The target is the C-terminal domain-containing NifU protein of the NIF iron-sulfur cluster assembly system, from Campylobacterales.

Target sequence: MSETTTEKVDFDNMSVIQKINAVDKIIDEKIREFLHADGGDLDFIDLKETNGLTDIYISYVGACGSCASSGGTLTSIQRILNGQLETDNIRVYAV

Starting nanobody, numbered sequentially rather than by an antibody scheme: QVQLVESGGGLVQPGRSLRLSCAASGYISRMSVMAWYRQAPGKQRELVASITVYGDTEYADSVKGRFTISRDNGKNTVYLQMNSLKPEDTAVYYCNVYGRDYWGQGTQVTVSS

Structure prediction before any mutation:
């Protein structure tokens, strides 16, 4: 595979399997570690696409769920996903 | 720590069917893409099939039309229905979350006349 010489990421054109896997992988690799540091975790609940936007639904788990309810953690998760996947089209919601 | 227990393998004649099961314990997100892999002697482990929580599937070309992946989202269980088995399907079969590196013992499938 020689994808290293072209666009790094084309999230907006991925299949649904590719989008789910890409989001799930970033959650596992980049996001869970800072939640684990606070004694918390999250569940990836749902992915829905509407008019070119990808809506990600998560649920917080464990002791530091109150940190997430302030909105700062949710904003950080959204920023990480959009940044890593090189898109502006991801929105993150807690359920 | 996620633990994966594969079962349902065995020795079967060509053309027969087997159904593999995978039970996972520990945390696995409902959204995680679940997959079956296989490793034949002297070969690298290869992806056989994958499935989303929504039922979207992908298959290796070598098994397309013969194998069906399914999952029970409520029980962290994934299955592989293997029809029209060929000697080339002989391998140890593993389940996992796609792209993860934690493996169970696998289940041996041997297709021989």
């Amino acid at each position: 595979m020689s994808e290293t010489t072209t666009e790094k990421v084309d999230f907006d054109n991925m299949s649904v399997i590719q989008k789910i896997n890409a989001v799930d992988k970033i959650i596992d690799e980049k996001i869970r570690e800072f939640l684990h540091a606070d004694g918390g975790d999250l569940d990836f609940i749902d992915l829905k696409e509407t008019n070119g936007l990808t809506d990600i639904y998560i649920s917080y788990v464990g002791a530091c769920g109150s940190c997430a309810s302030s909105g700062g953690t949710l904003t950080s998760i959204q920023r990480i996903l959009n940044g890593q996947l090189e898109t502006d089209n991801i929105r993150v919601y807690a359920v | 720590q996620v633990q994966l227990v594969e079962s349902g393998g065995g020795l079967v004649q060509p053309g027969r069917s087997l159904r593999l099961s995978c039970a996972a314990s520990g945390y696995i997100s409902r959204m995680s893409v679940m997959a079956w892999y296989r490793q034949a002697p002297g070969k690298q482990r290869e992806l056989v099939a994958s499935i989303t929580v929504y039922g979207d599937t992908e298959y290796a070309d070598s098994v397309k039309g013969r194998f069906t992946i399914s999952r029970d989202n409520g029980k962290n269980t994934v299955y592989l229905q293997m029809n029209s088995l060929k000697p080339e399907d002989t391998a140890v079969y593993y389940c996992n979350v796609y792209g993860r590196d934690y493996w169970g013992q696998g289940t041996q499938v041997t297709v021989s006349s």

Nothing here has been measured; every structure and every effect on binding is a prediction.

## Candidate 1

Would a nanobody with S29I and R100N be preferred over the starting design? No, the starting design is predicted to bind better and is the current lead.

Binder S29, in CDR1, hydrogen-bonds to the backbone of target F44 on a strand. Binder R100, in CDR3, forms salt bridges with the target's helical D24 and D28. Isoleucine lacks the hydroxyl and asparagine the charge, so either loss could explain why the variant finds no reliable binding position.

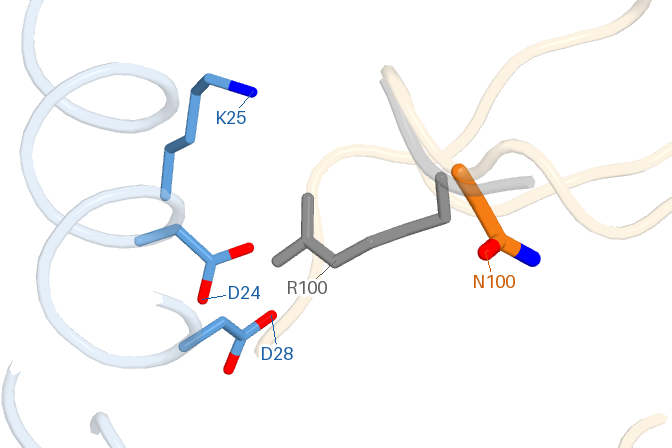
R100N overlaid on the earlier pose near target D24, K25 and D28, with the old side chain gray, the new one orange and target residues blue. In every panel, a dashed line is a polar contact in that particular model; the text goes by what most predictions agree on, which may be fewer bonds.

## Candidate 2

Is the S32G, R100I variant predicted to bind less well than the current lead? Yes, less well.

Glycine removes the hydroxyl that binder S32 offers target D24, while isoleucine puts hydrocarbon where R100 meets two acidic side chains. Both withdraw polar partners from the same patch, a plausible reason the complex cannot be modelled confidently.

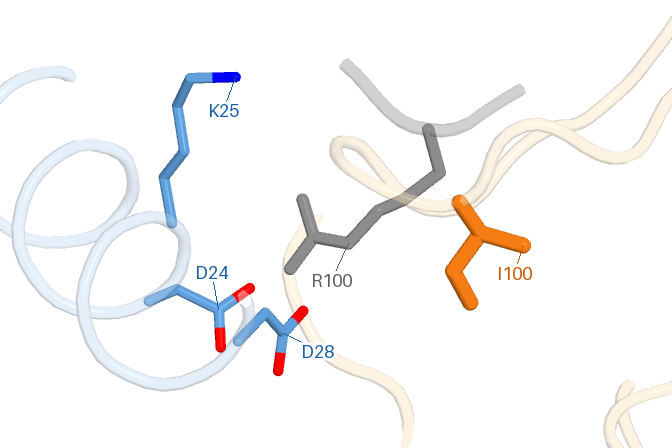
R100I overlaid on the earlier pose near target D24, K25 and D28.

## Candidate 3

Is predicted binding gained or reduced with Y98T and R100N? Reduced.

Binder Y98 rests against target N21 on the helix, and threonine has a much shorter reach. No dependable pose emerges. All three replacements of R100 so far accompany a decline, which casts suspicion on losing its charge, though none is tested alone.

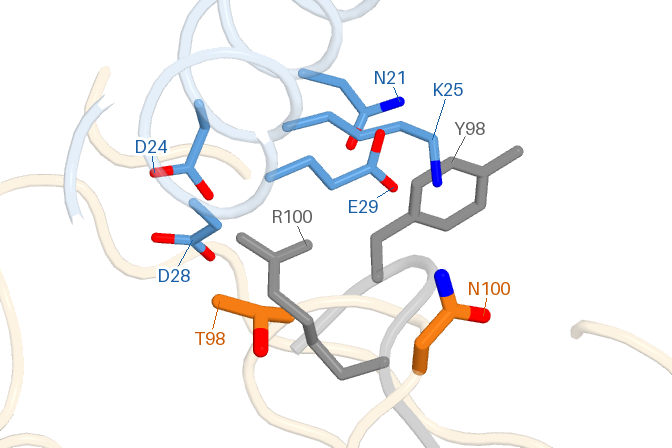
R100N and Y98T overlaid on the earlier pose near target N21, D24 and D28.

## Candidate 4

Does the S29F, M31H, S50Q, Y98H variant lose or gain affinity? It is predicted to lose affinity.

Binder M31 lies against target I20, F44, I45 and D46, between helix and strand, where a polar histidine may fit poorly. The binder also gives up the S29 hydroxyl and alters the ring beside target N21, while S50 only grazes target I17. With four mutations and an uncertain pose, the cause stays open.

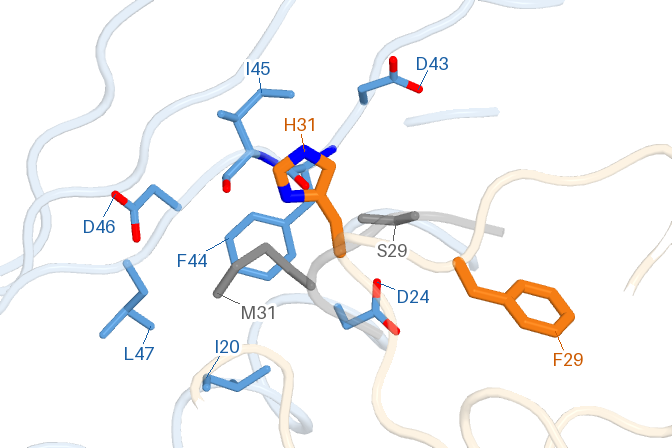
M31H and S29F overlaid on the earlier pose near target I20 and D43 through L47.

## Candidate 5

How do Y27K, M31L, S32G and T57R rate as a modification? Harmful to predicted binding, most likely.

Binder Y27 leans on target R32 and hydrogen-bonds to target D43; lysine would bring a positive charge near that arginine. Glycine again removes the bond to target D24. Leucine keeps position 31 hydrophobic, and binder T57 hardly reaches target I17. The variant has no settled placement to tell these effects apart.

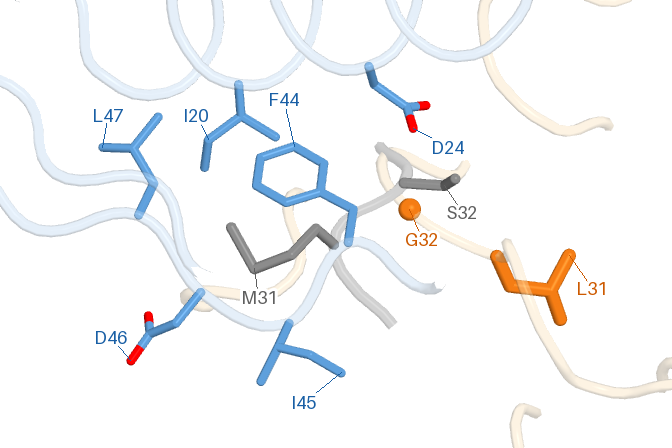
M31L and S32G overlaid on the earlier pose near target I20, D24 and F44 through L47.

## Candidate 6

Are R30G and T52E favourable for binding? No, the prediction is unfavourable.

Binder R30 hydrogen-bonds to the backbone of target I45, and T52, in CDR2, sits against target I17 and I20. Glycine may loosen CDR1, and glutamate would press a charge against two hydrophobic residues. Either could account for the lack of a convincing pose.

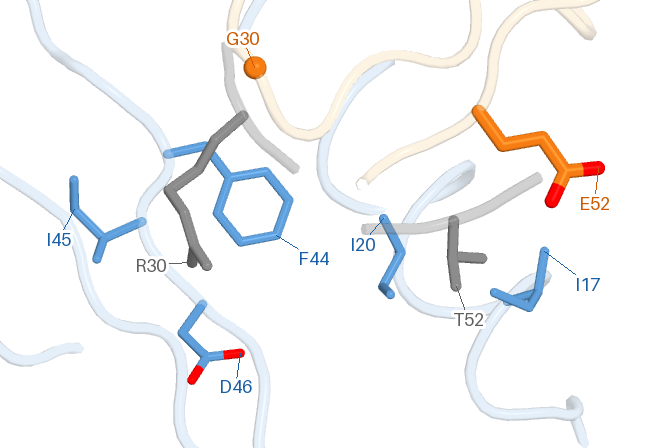
R30G and T52E with target I17, I20, F44, I45 and D46.

## Candidate 7

Would the Y27A, Y54K, E58P, Y98I variant be preferred for engaging the target? No, the current lead is expected to bind better.

Binder Y54 covers target I20 and hydrogen-bonds to D46 and the L47 backbone, a combination lysine is unlikely to reproduce. The other mutations disturb contacts with target R32 and D43 (from Y27), I17 (from E58) and N21 (from Y98). The modelled position is unreliable, and no single mutation can be blamed.

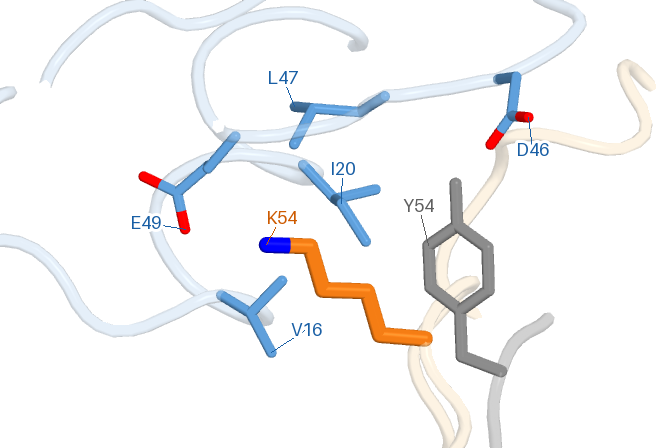
Y54K overlaid on the earlier pose near target I20, D46 and L47.

## Candidate 8

Does the Y54M, Y98F variant bind less well than the current lead? Yes, according to the prediction.

Phenylalanine keeps the ring that meets target N21. Methionine could still touch target I20, but cannot supply Y54's hydrogen bonds to the strand. That looks the larger sacrifice, although no trustworthy pose is available to check it.

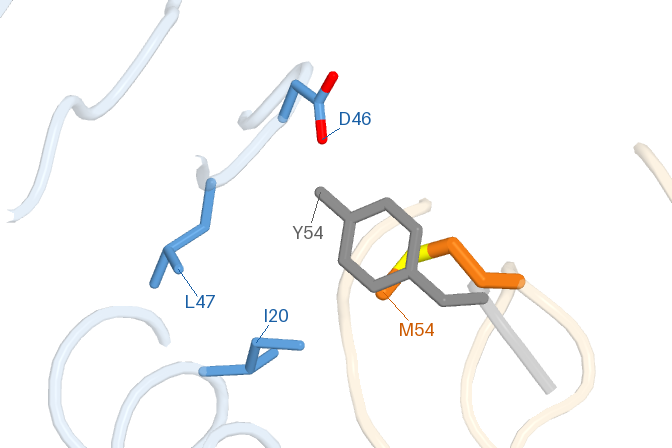
Y54M with target I20, D46 and L47.

## Candidate 9

Is binding gained or reduced with T52S and Y98T? Gained, in the prediction, and this becomes the current lead.

Binder S52, a methyl group smaller than threonine, now only brushes target I17 and I20, while T98 still rests on target N21. These contacts do not explain the gain. They do show that position 98 needs no ring, which points toward R100N as the trouble in candidate 3.

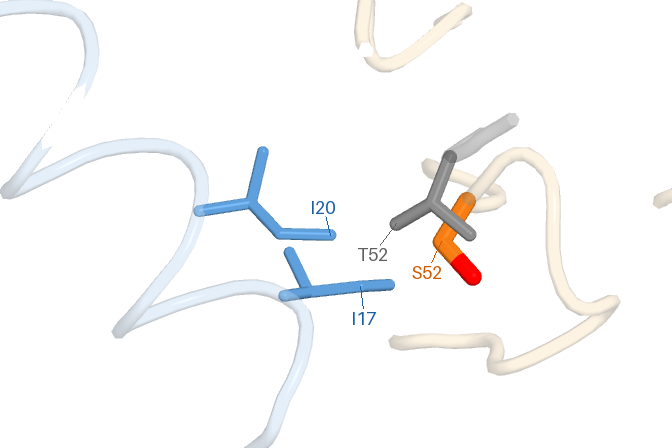
T52S with target I17 and I20.

## Candidate 10

Does adding R30N, S32N, S50L and G99N lose or gain affinity? It gains predicted affinity, and all four carry forward.

Binder N99 hydrogen-bonds to target D24 and the N21 backbone, where glycine had no lasting contact. N30 settles against target I45 and L50 against I17, both firmer contacts than before. Position 32 has no consistent partner in either design. Binder M31 also gains a backbone-to-backbone bond with target F44, though Y54 slips off I20. The new bonds probably help, but the credit is shared.

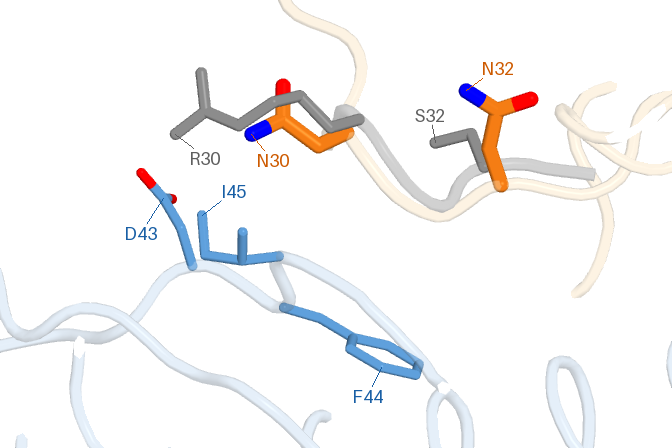
R30N and S32N with target D43, F44 and I45.

## Candidate 11

How do T98Q and N99Y rate as a modification? Most likely very harmful, with much weaker predicted binding.

In the current lead, binder T98 hydrogen-bonds to target N21; the longer glutamine only skims N21 and D24. Y99 lies against N21 but loses both of asparagine's hydrogen bonds. This stretch of helix seems to suit short, well-placed polar groups.

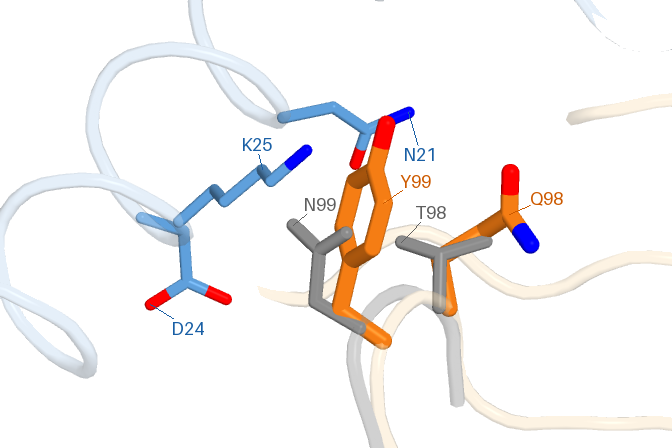
N99Y and T98Q with target N21, D24 and K25.

## Candidate 12

Is the pairing of D56E and N99G favourable? No, it is predicted to be strongly unfavourable.

Binder D56 fits against target V16 and I17, and glutamate lengthens it by a carbon. Glycine removes the amide that bonds to target N21 and D24. No confident pose remains. Earlier leads managed with G99, so its return may not be the whole explanation.

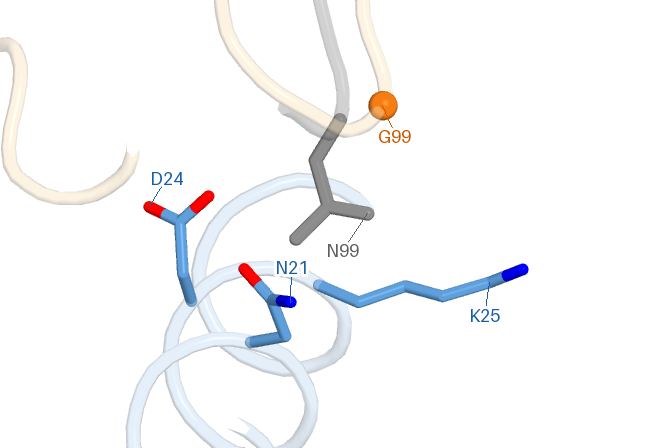
N99G overlaid on the earlier pose near target N21, D24 and K25.

## Candidate 13

Would the M31L, L50Q variant be preferred over the current lead? Yes, it is predicted to bind better and takes over.

Binder L31 keeps methionine's contacts with target I20, F44 and D46, trades I45 for L47, and preserves the backbone bond to F44. Its branched shape may suit this largely hydrophobic spot. Q50 touches target I17 as leucine did. Binder Y54 regains I20, while T98 loses its hydrogen bond to N21. L31 and Q50 each appeared in an earlier, weaker candidate, so their companions evidently matter.

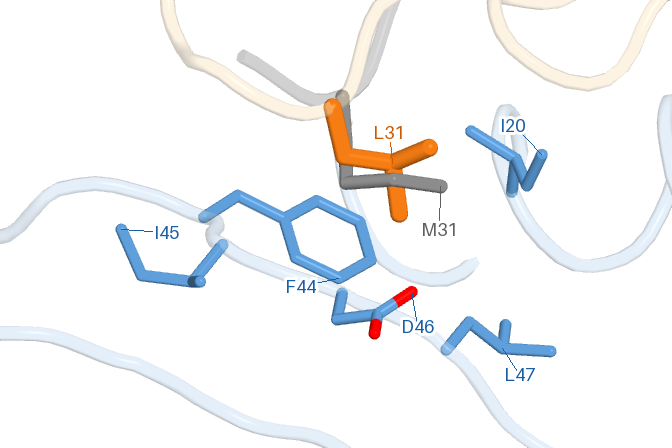
M31L with target I20 and F44 through L47.

## Candidate 14

Does the Y54L, D56E variant bind less well than the current lead? Yes, far less well in the prediction.

Binder L54 touches target I20 and D46 but loses both of tyrosine's hydrogen bonds, and E56 keeps V16 while losing I17. Elsewhere, N30 lets go of target D43 and I45, and L31 of I20. New contacts from binder N32 to D24 and F44, and from S52 to I17, apparently cannot compensate.

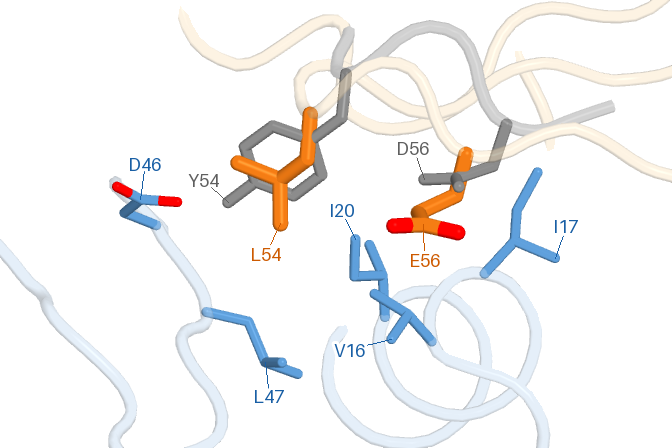
Y54L and D56E with target V16, I17, I20, D46 and L47.

## Candidate 15

Is predicted binding gained or reduced with D56A and R100D? Sharply reduced.

Alanine offers target V16 and I17 less surface. Binder R100 sits near the like-charged target R32 but forms a salt bridge with D24, and aspartate would turn that attraction into repulsion. This may be why the variant cannot be placed with confidence, though D56A could contribute.

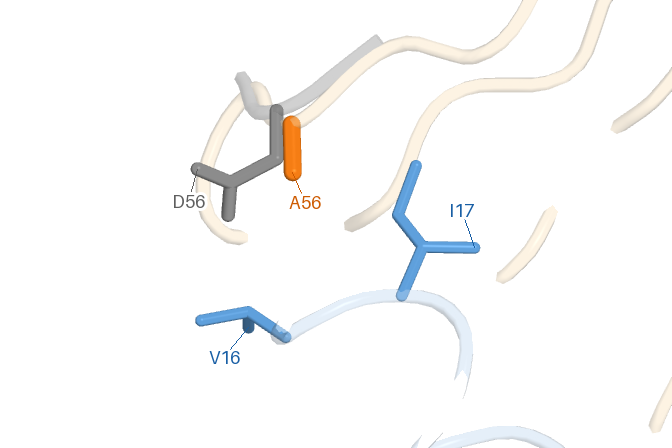
D56A overlaid on the earlier pose near target V16 and I17.

## Candidate 16

Does the L31Y, T98H variant lose or gain affinity? It is expected to lose a great deal.

Tyrosine may crowd the space binder L31 fills between target I20 and the strand, and histidine changes the contact with target N21. The pose is uncertain. Since an even larger ring was once accommodated at 98, position 31 is the likelier problem.

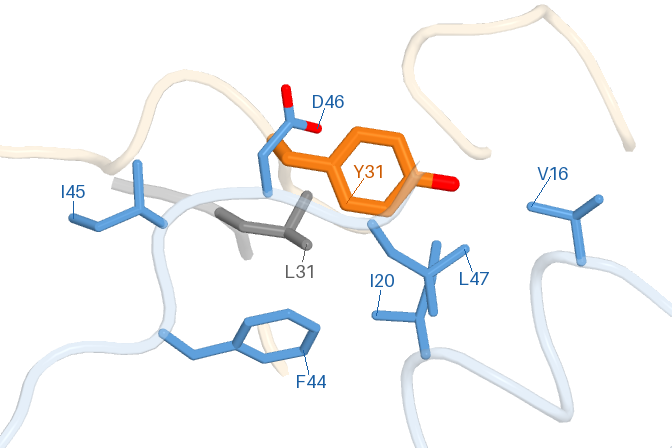
L31Y overlaid on the earlier pose near target V16, I20 and F44 through L47.

## Candidate 17

How do V33F and Y54A rate as a modification? Very harmful to predicted binding, most likely.

Binder V33 nestles against target I17, I20 and N21, where phenylalanine may be too bulky. Alanine strips away Y54's ring and its hydrogen bonds to the strand. Either might leave the variant without a reliable pose, as it is here.

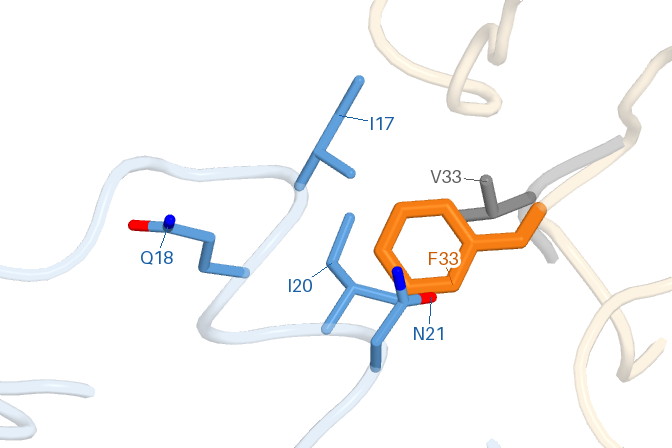
V33F overlaid on the earlier pose near target I17, Q18, I20 and N21.

## What does this target want from a binder?

Candidate 13 is the best design overall, carrying R30N, M31L, S32N, S50Q, T52S, Y98T and G99N. It is predicted to bind far better than the starting design, with moderate confidence in its interface.

Final sequence: QVQLVESGGGLVQPGRSLRLSCAASGYISNLNVMAWYRQAPGKQRELVAQISVYGDTEYADSVKGRFTISRDNGKNTVYLQMNSLKPEDTAVYYCNVTNRDYWGQGTQVTVSS

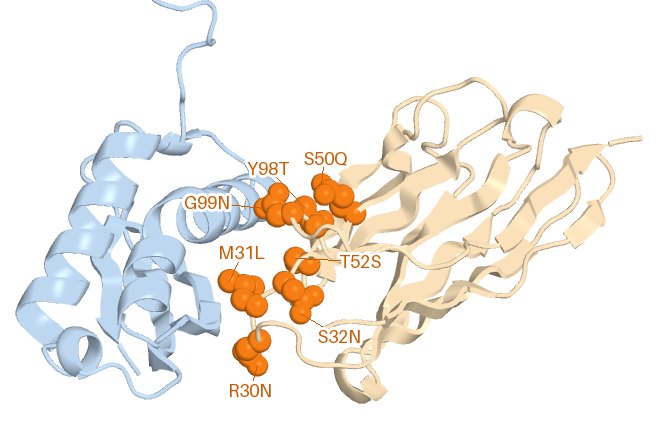
The final complex, with the target pale blue, the binder pale orange and side chains that differ from the start as orange spheres.

The predictions favor modest hydrophobic side chains around target I20: leucine at binder 31 and valine at 33. Along the target strand, they favor hydrogen bonds from binder Y27 to D43, N30 to D43 and I45, the L31 backbone to F44, and Y54 to D46 and L47. Every candidate replacing Y54 fares worse.

Binder Q50, D56 and E58 cover target I17, with D56 also meeting V16 and E58 bonding to S15. Around target N21 and D24, the predictions favor compact polar residues at binder 98 and 99, threonine and asparagine, with arginine's positive charge at 100.

They disfavor rings at binder 31 or 33, glutamate at 52, lengthening or trimming D56, and giving up the hydrogen bonds of Y54 and N99 or the charge of R100. Because every candidate combines mutations, each preference for a single position remains an inference.